User: What surface of the target does this minibinder cover?
The target, kinesin light chain from leotiomyceta: MANLASTYWNQGRWKEAESLEVQVMETMKTVLGPDHPDTLTSMANLASTYRNQGRWKEAESLEVQVMETIKTVLGPDHPDTLTSMANLAFTWNSQGRDDKAFELMEQTGV
The starting binder: DDEDEDDEDEEEVDELRAVAEREQRDLFEKVRRYFKVIKKVKDKDEKRKLLSKVFDDFQKKNDKLQRLKLILILA

Modelled complex:
């Protein structure tokens, strides 16, 4: 399922990738739990698909959830935590909210 | 190497995943360095343009790495 979603993603078939990525995310939440790093990776991939569709609000919603959870699970300095914060900062910057993007990057301990 | 194929395959996936995570960390460190410079820029319009360029470059590479990580998780 994830390999097919990645194929659709590479072909620019965003809606088809989104449908499969939602199923992958929901399955991982059930099998591994909502806080598992691999579950959070699946959520980040779905957020990426939303970003490529220009659906910034949907991407933001997932990216906030990923960031808040991964800070708790892996800590504020973990590479995946830092990457999640950069993803959200990018989404905010794309919405024209550059002050919020700067504030978030300051929280990465720069 | 006489090692079990299953064990060798798991080590290769782990190594590829570790490489992807290291590349994401390196990518973030580059963004962090640009952020320090951009933060000092006083012209608000120039600051915004510079920030947008840094994030555009980040997003292109990070999206590829995020896809690779998910494929490796489910391999």
């Amino acid at each position: 399922m994830a390999n097919l979603a990645s194929t659709y993603w590479n072909q620019g078939r965003w809606k088809e990738a989104e449908s499969l990525e939602v199923q992958v995310m929901e399955t991982m939440k059930t099998v591994l739990g909502p806080d598992h790093p691999d579950t959070l990776t699946s959520m980040a991939n779905l957020a990426s698909t939303y970003r490529n569709q220009g659906r910034w609000k949907e991407a933001e919603s997932l990216e906030v959830q990923v960031m808040e959870t991964i800070k708790t699970v892996l800590g504020p300095d973990h590479p995946d935590t830092l990457t999640s914060m950069a993803n959200l900062a990018f989404t905010w910057n794309s919405q024209g909210r550059d002050d919020k993007a700067f504030e978030l990057m300051e929280q990465t301990g720069v | 190497d006489d090692e079990d194929e299953d064990d060798e395959d798991e080590e290769e996936v782990d190594e590829l995943r570790a490489v992807a995570e290291r590349e994401q960390r390196d990518l973030f460190e580059k963004v962090r360095r640009y952020f320090k410079v951009i933060k000092k820029v006083k012209d608000k319009d120039e600051k915004r343009k510079l920030l947008s360029k840094v994030f555009d470059d980040f997003q292109k590479k990070n999206d590829k790495l995020q896809r690779l990580k998910l494929i490796l998780i489910l391999a």

Reply: Its two helices lie across a largely helical face, from the target's Trp9 and Met28, past Asn45 and Phe90, to Phe102 and Val110. Every structure and binding outcome here is computed, not measured.

User: Should I expect binder substitutions Asp63Ser+Gln66Ile+Leu70Val to boost binding?

Reply: No, expect about the same. Ile66 packs against the target's Ala44 and Asn45, but Ser63 loses the salt bridge to target Arg51, and Val70 no longer reaches Met28 or Ser42. These effects may cancel. The starting design remains the running best.

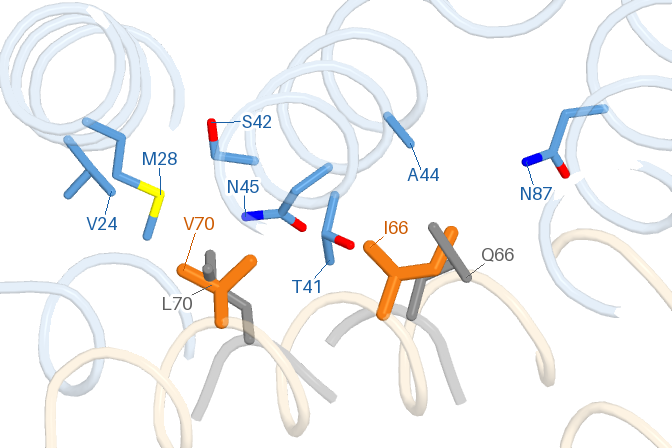
Leu70Val and Gln66Ile near target Thr41, Ala44 and Asn45, with old side chains gray, new ones orange and target residues blue. Here and below, any dashes link polar atoms that lie close in one sampled model; the text counts only contacts that most of the models share.

User: Does Gln24His+Phe35Met+Leu70Met sacrifice binding strength?

Reply: No, predicted strength is preserved, though the running best stays. His24 gains packing on target Thr83, and Met70 keeps leucine's partners. Met35 gives up the target's Glu106 and Val110 but still covers Phe102 and Met105.

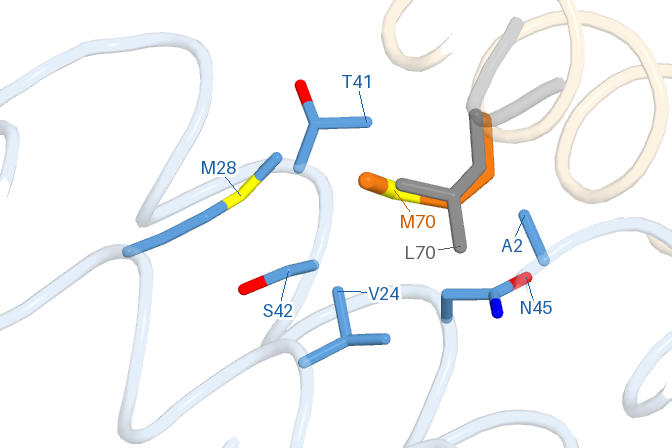
Leu70Met beside target Met28, Thr41, Ser42 and Asn45.

User: Would you keep the Phe55Leu variant or drop it?

Reply: Keep it as the running best; predicted binding improves greatly. This second-helix position still touches the target's Ala89, Phe90 and Met105, but leaves Asn93. A smaller hydrophobic side chain may let the helix settle better, as binder Phe58 now reaches target Thr83.

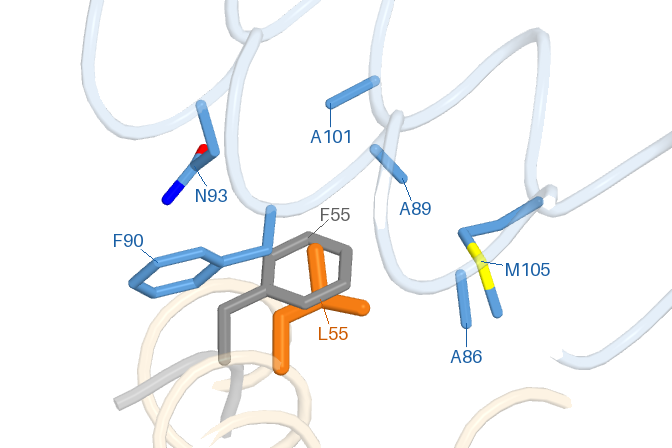
Phe55Leu among target Ala89, Phe90, Asn93 and Met105.

User: Is binding to the target worse or better with Phe35Ala?

Reply: Far worse, the predictions say. The first-helix ring rests on the target's Phe102, Met105 and Glu106, whereas alanine makes no lasting contact. Since methionine was tolerated alongside other substitutions, hydrophobic bulk probably matters more than aromaticity.

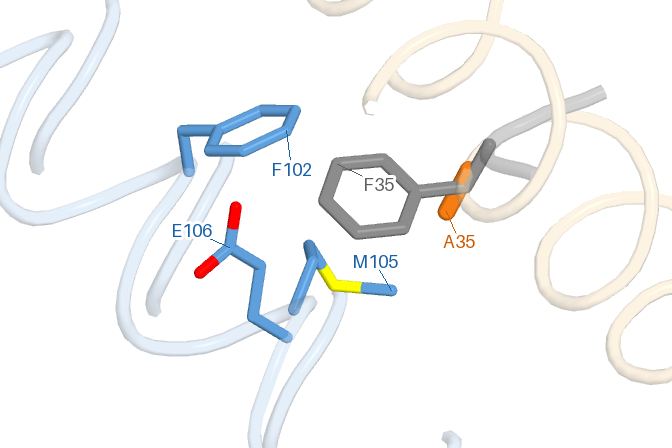
Phe35Ala opposite target Phe102, Met105 and Glu106.

User: Does binding survive Leu51Glu intact?

Reply: Yes, predicted binding holds, without displacing the running best. Leucine packs on target Phe102, while glutamate only grazes Asn93. The binder shifts, and a new hydrogen bond from its Gln24 to target Asp80 may help compensate.

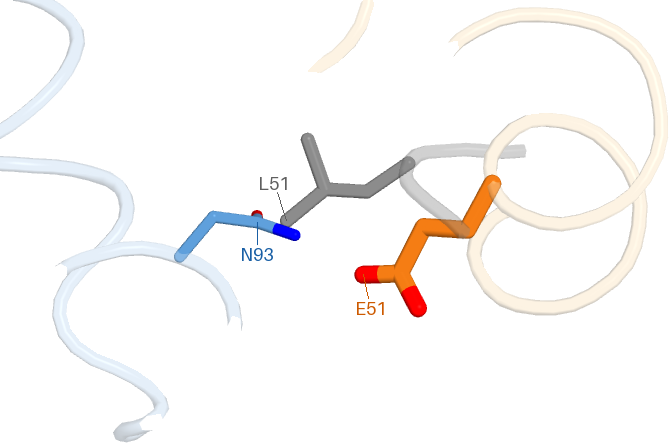
Leu51Glu near target Asn93, with the old binder laid onto the new pose.

User: Explain how Leu70Ile changes binding.

Reply: It leaves predicted binding as is, so it is not carried forward. Isoleucine keeps target Ser42 and trades Asn45 for Met28 and Thr41, apparently an even exchange.

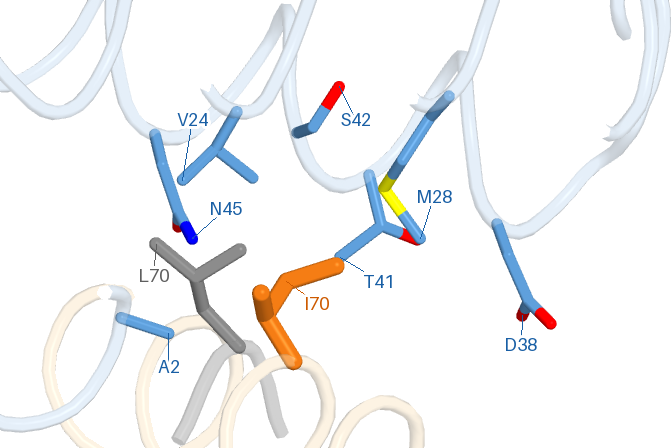
Leu70Ile beside target Met28, Thr41, Ser42 and Asn45.

User: Should I expect Gln66Asn to boost binding?

Reply: Yes, a boost is predicted, making this the running best. Both residues form a hydrogen bond involving backbone with target Asn45, so the local contacts don't explain the gain. Farther away, binder Val31 picks up target Leu82.

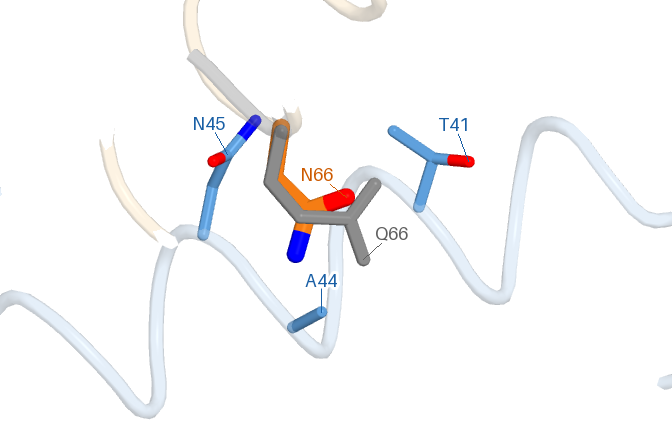
Gln66Asn near target Thr41, Ala44 and Asn45.

User: Does Leu74Gln sacrifice binding strength?

Reply: Yes, predicted strength falls. Near the binder's tip, leucine nestles against the target's Ala2, Val24 and Met28. Glutamine hydrogen-bonds to the Ala2 backbone but loses the other two, suggesting that a polar bond cannot replace this nonpolar fit.

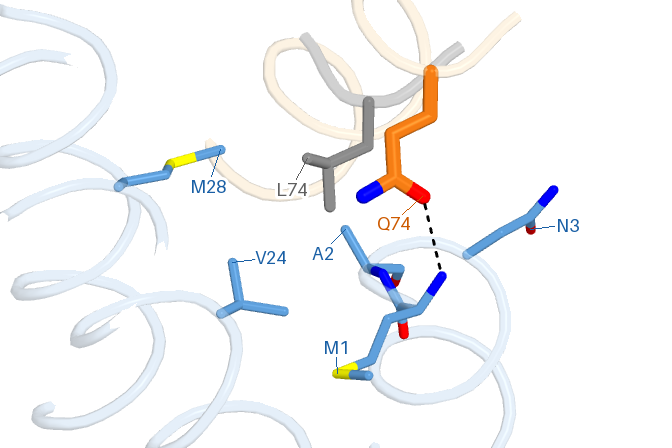
Leu74Gln near target Ala2, Val24 and Met28.

User: Would you keep or drop Leu51Phe?

Reply: Drop it; predicted binding suffers. The ring retains the target's Ala101, Phe102 and Met105 and adds Asn93, yet contacts on the binder's first helix rearrange. With glutamate tolerated here, excess bulk is a plausible cause.

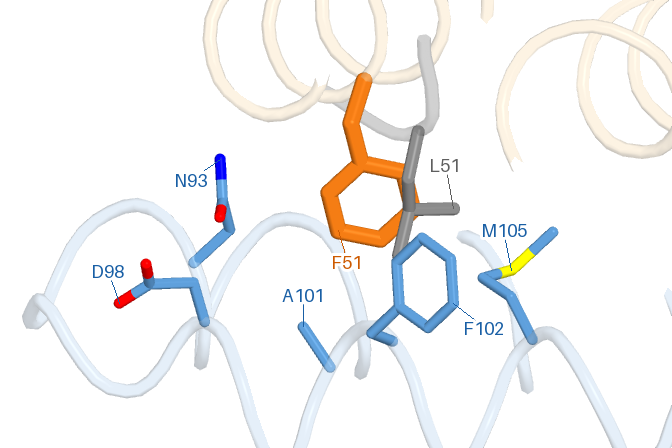
Leu51Phe among target Asn93, Ala101, Phe102 and Met105.

User: Is binding worse or better with Phe28Val+Gln59Ala+Leu70Ile?

Reply: Better in the predictions, and this becomes the running best. Val28 trades target Pro79 for Thr83 while keeping Leu82. Ala59 stays on Phe90 but loses a hydrogen bond to target Arg51, and Ile70 adds Trp9 and Thr41. Binder Arg32 also gains a hydrogen bond to the target's Thr108 backbone. No single substitution can take the credit, and Leu70Ile alone was neutral earlier.

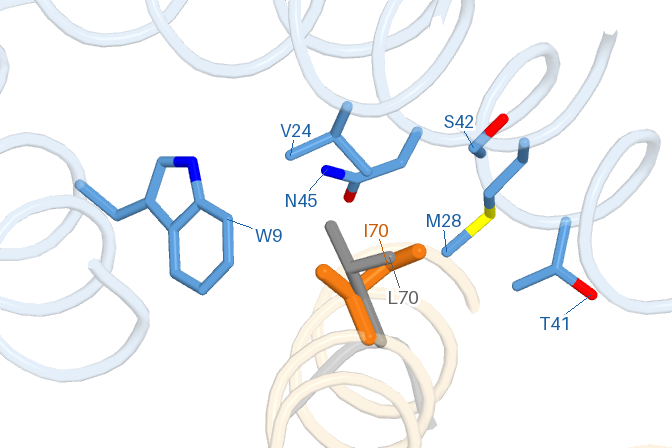
Leu70Ile beside target Trp9, Thr41, Ser42 and Asn45.

User: Does binding survive Arg25Leu intact?

Reply: No, it is predicted to weaken. Both side chains lie against target Pro79, so that contact offers no explanation. Arginine's charge or length may suit this first-helix position better.

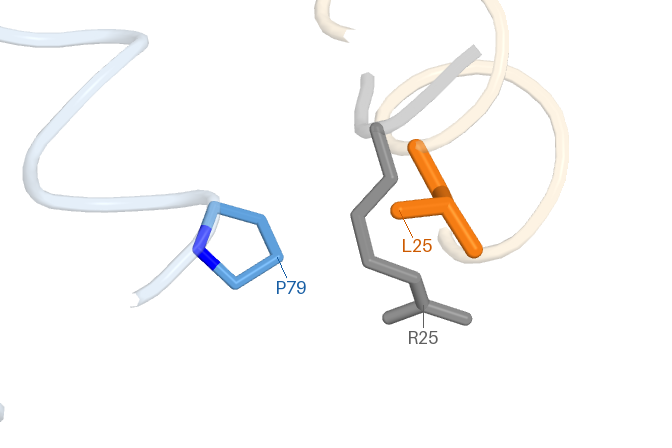
Arg25Leu next to target Pro79.

User: How does Val31Leu+Arg48Lys+Ile70Met change binding?

Reply: It erodes predicted binding. Leu31 packs more fully on target Met105 and Lys48 forms a salt bridge with Asp98, while Met70 exchanges Trp9 and Asn45 for Met28. This trial cannot show which substitution is responsible.

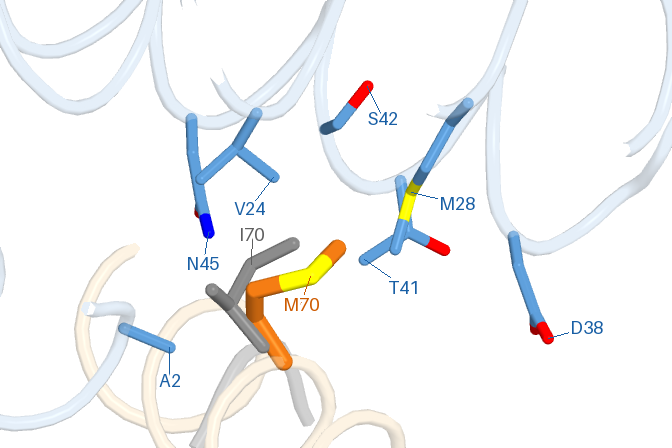
Ile70Met beside target Met28, Thr41, Ser42 and Asn45.

User: Should I expect Arg32Lys to boost binding?

Reply: No, expect a steep decline. Arginine hydrogen-bonds to the backbone of the target's Thr108 and Gly109, while lysine keeps only the packing on Val110. The charge is unchanged, so arginine's reach and multiple hydrogen-bond donors probably make the difference.

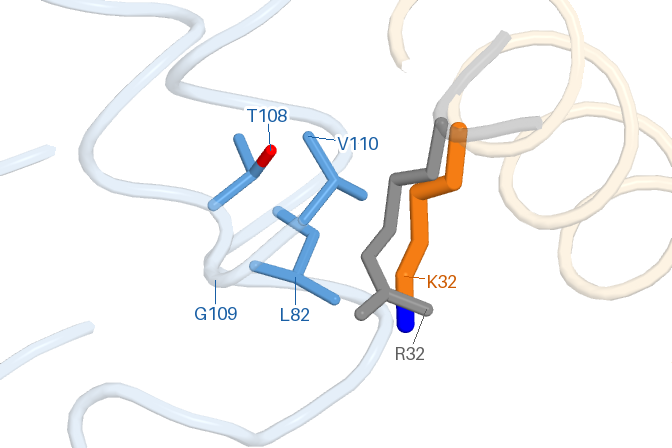
Arg32Lys near target Thr108, Gly109 and Val110.

User: Does Arg48Asn sacrifice binding strength?

Reply: Yes, some predicted strength is lost. Both residues touch target Asp98, but asparagine offers that acid no positive charge. Charge may not be the whole story, since the lysine-containing variant also fared worse.

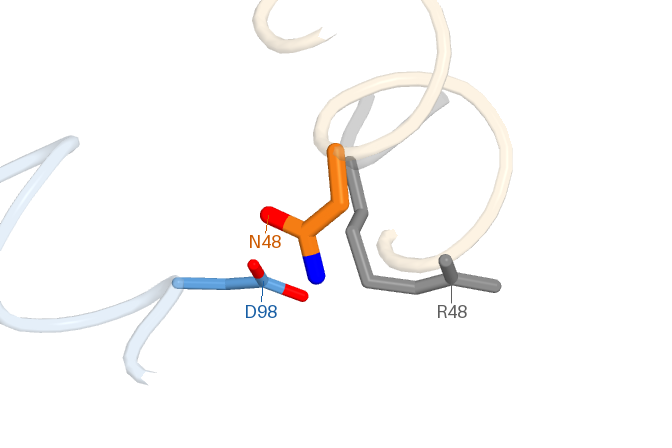
Arg48Asn next to target Asp98.

User: Would you keep or drop Leu74Ile?

Reply: Drop it; computed binding declines. Isoleucine keeps target Val24 but swaps Ala2 for Met28. Together with the glutamine result, this suggests that leucine's shape matters as well as its hydrophobicity.

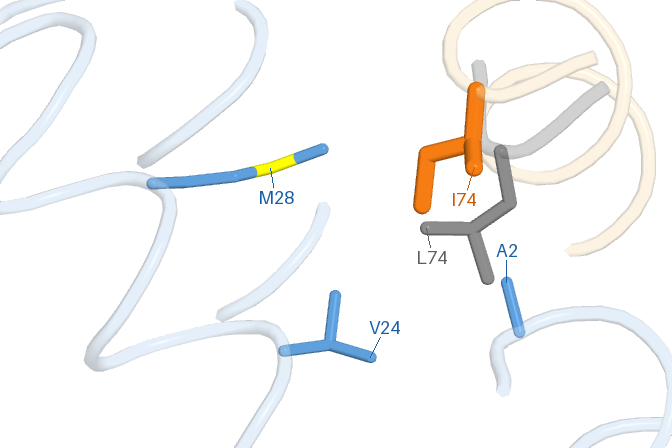
Leu74Ile near target Ala2, Val24 and Met28.

User: Is binding worse or better with Lys69Gln?

Reply: Worse, as modelled. Lysine packs along target Thr41, which the shorter glutamine hardly reaches. Binder Arg67 also leaves target Trp14, but that happens with several unrelated substitutions, so it says little about this one.

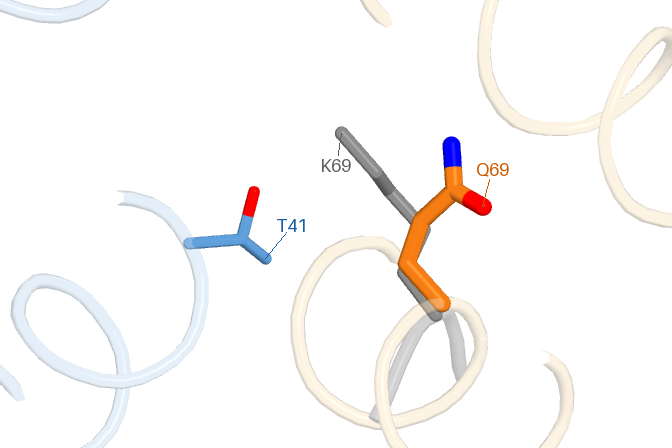
Lys69Gln next to target Thr41.

User: Which design is best overall?

Reply: The one carrying Phe28Val+Phe55Leu+Gln59Ala+Gln66Asn+Leu70Ile. It is predicted to bind far better than the start, and its modelled interface is confident.
Its sequence: DDEDEDDEDEEEVDELRAVAEREQRDLVEKVRRYFKVIKKVKDKDEKRKLLSKVLDDFAKKNDKLNRLKIILILA

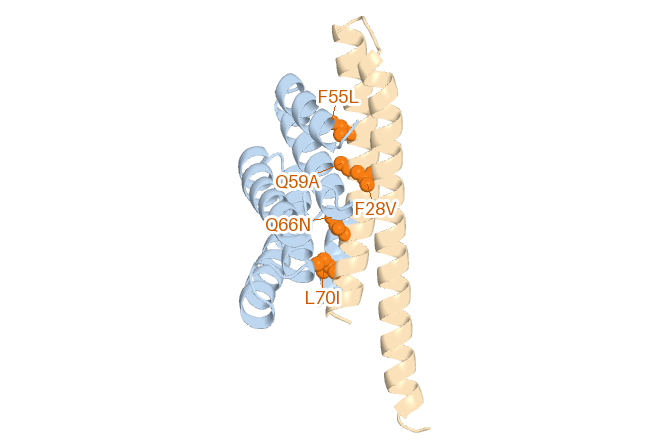
The final complex, with the target pale blue, the binder pale orange and side chains that differ from the start as orange spheres.

User: What does this target want from a binder?

Reply: The predictions favor well-fitted hydrophobic side chains: a large one at binder position 35 against the target's Phe102 and Met105, leucine at 55 against Ala89 and Phe90, and leucine at 74 against Ala2 and Val24. They also favor Arg32 for bonding to the target's backbone near its end, Arg48 beside target Asp98, Arg25 on Pro79, Lys69 on Thr41, and Asn66 by Asn45. The binder's Val28, Ala59 and Ile70 are supported only as a set.

Avoid phenylalanine at binder positions 51 and 55, alanine at 35, glutamine or isoleucine at 74, and even lysine at 32. Extra contacts alone do not assure better predicted binding; size, shape and hydrogen-bond geometry appear to count for more.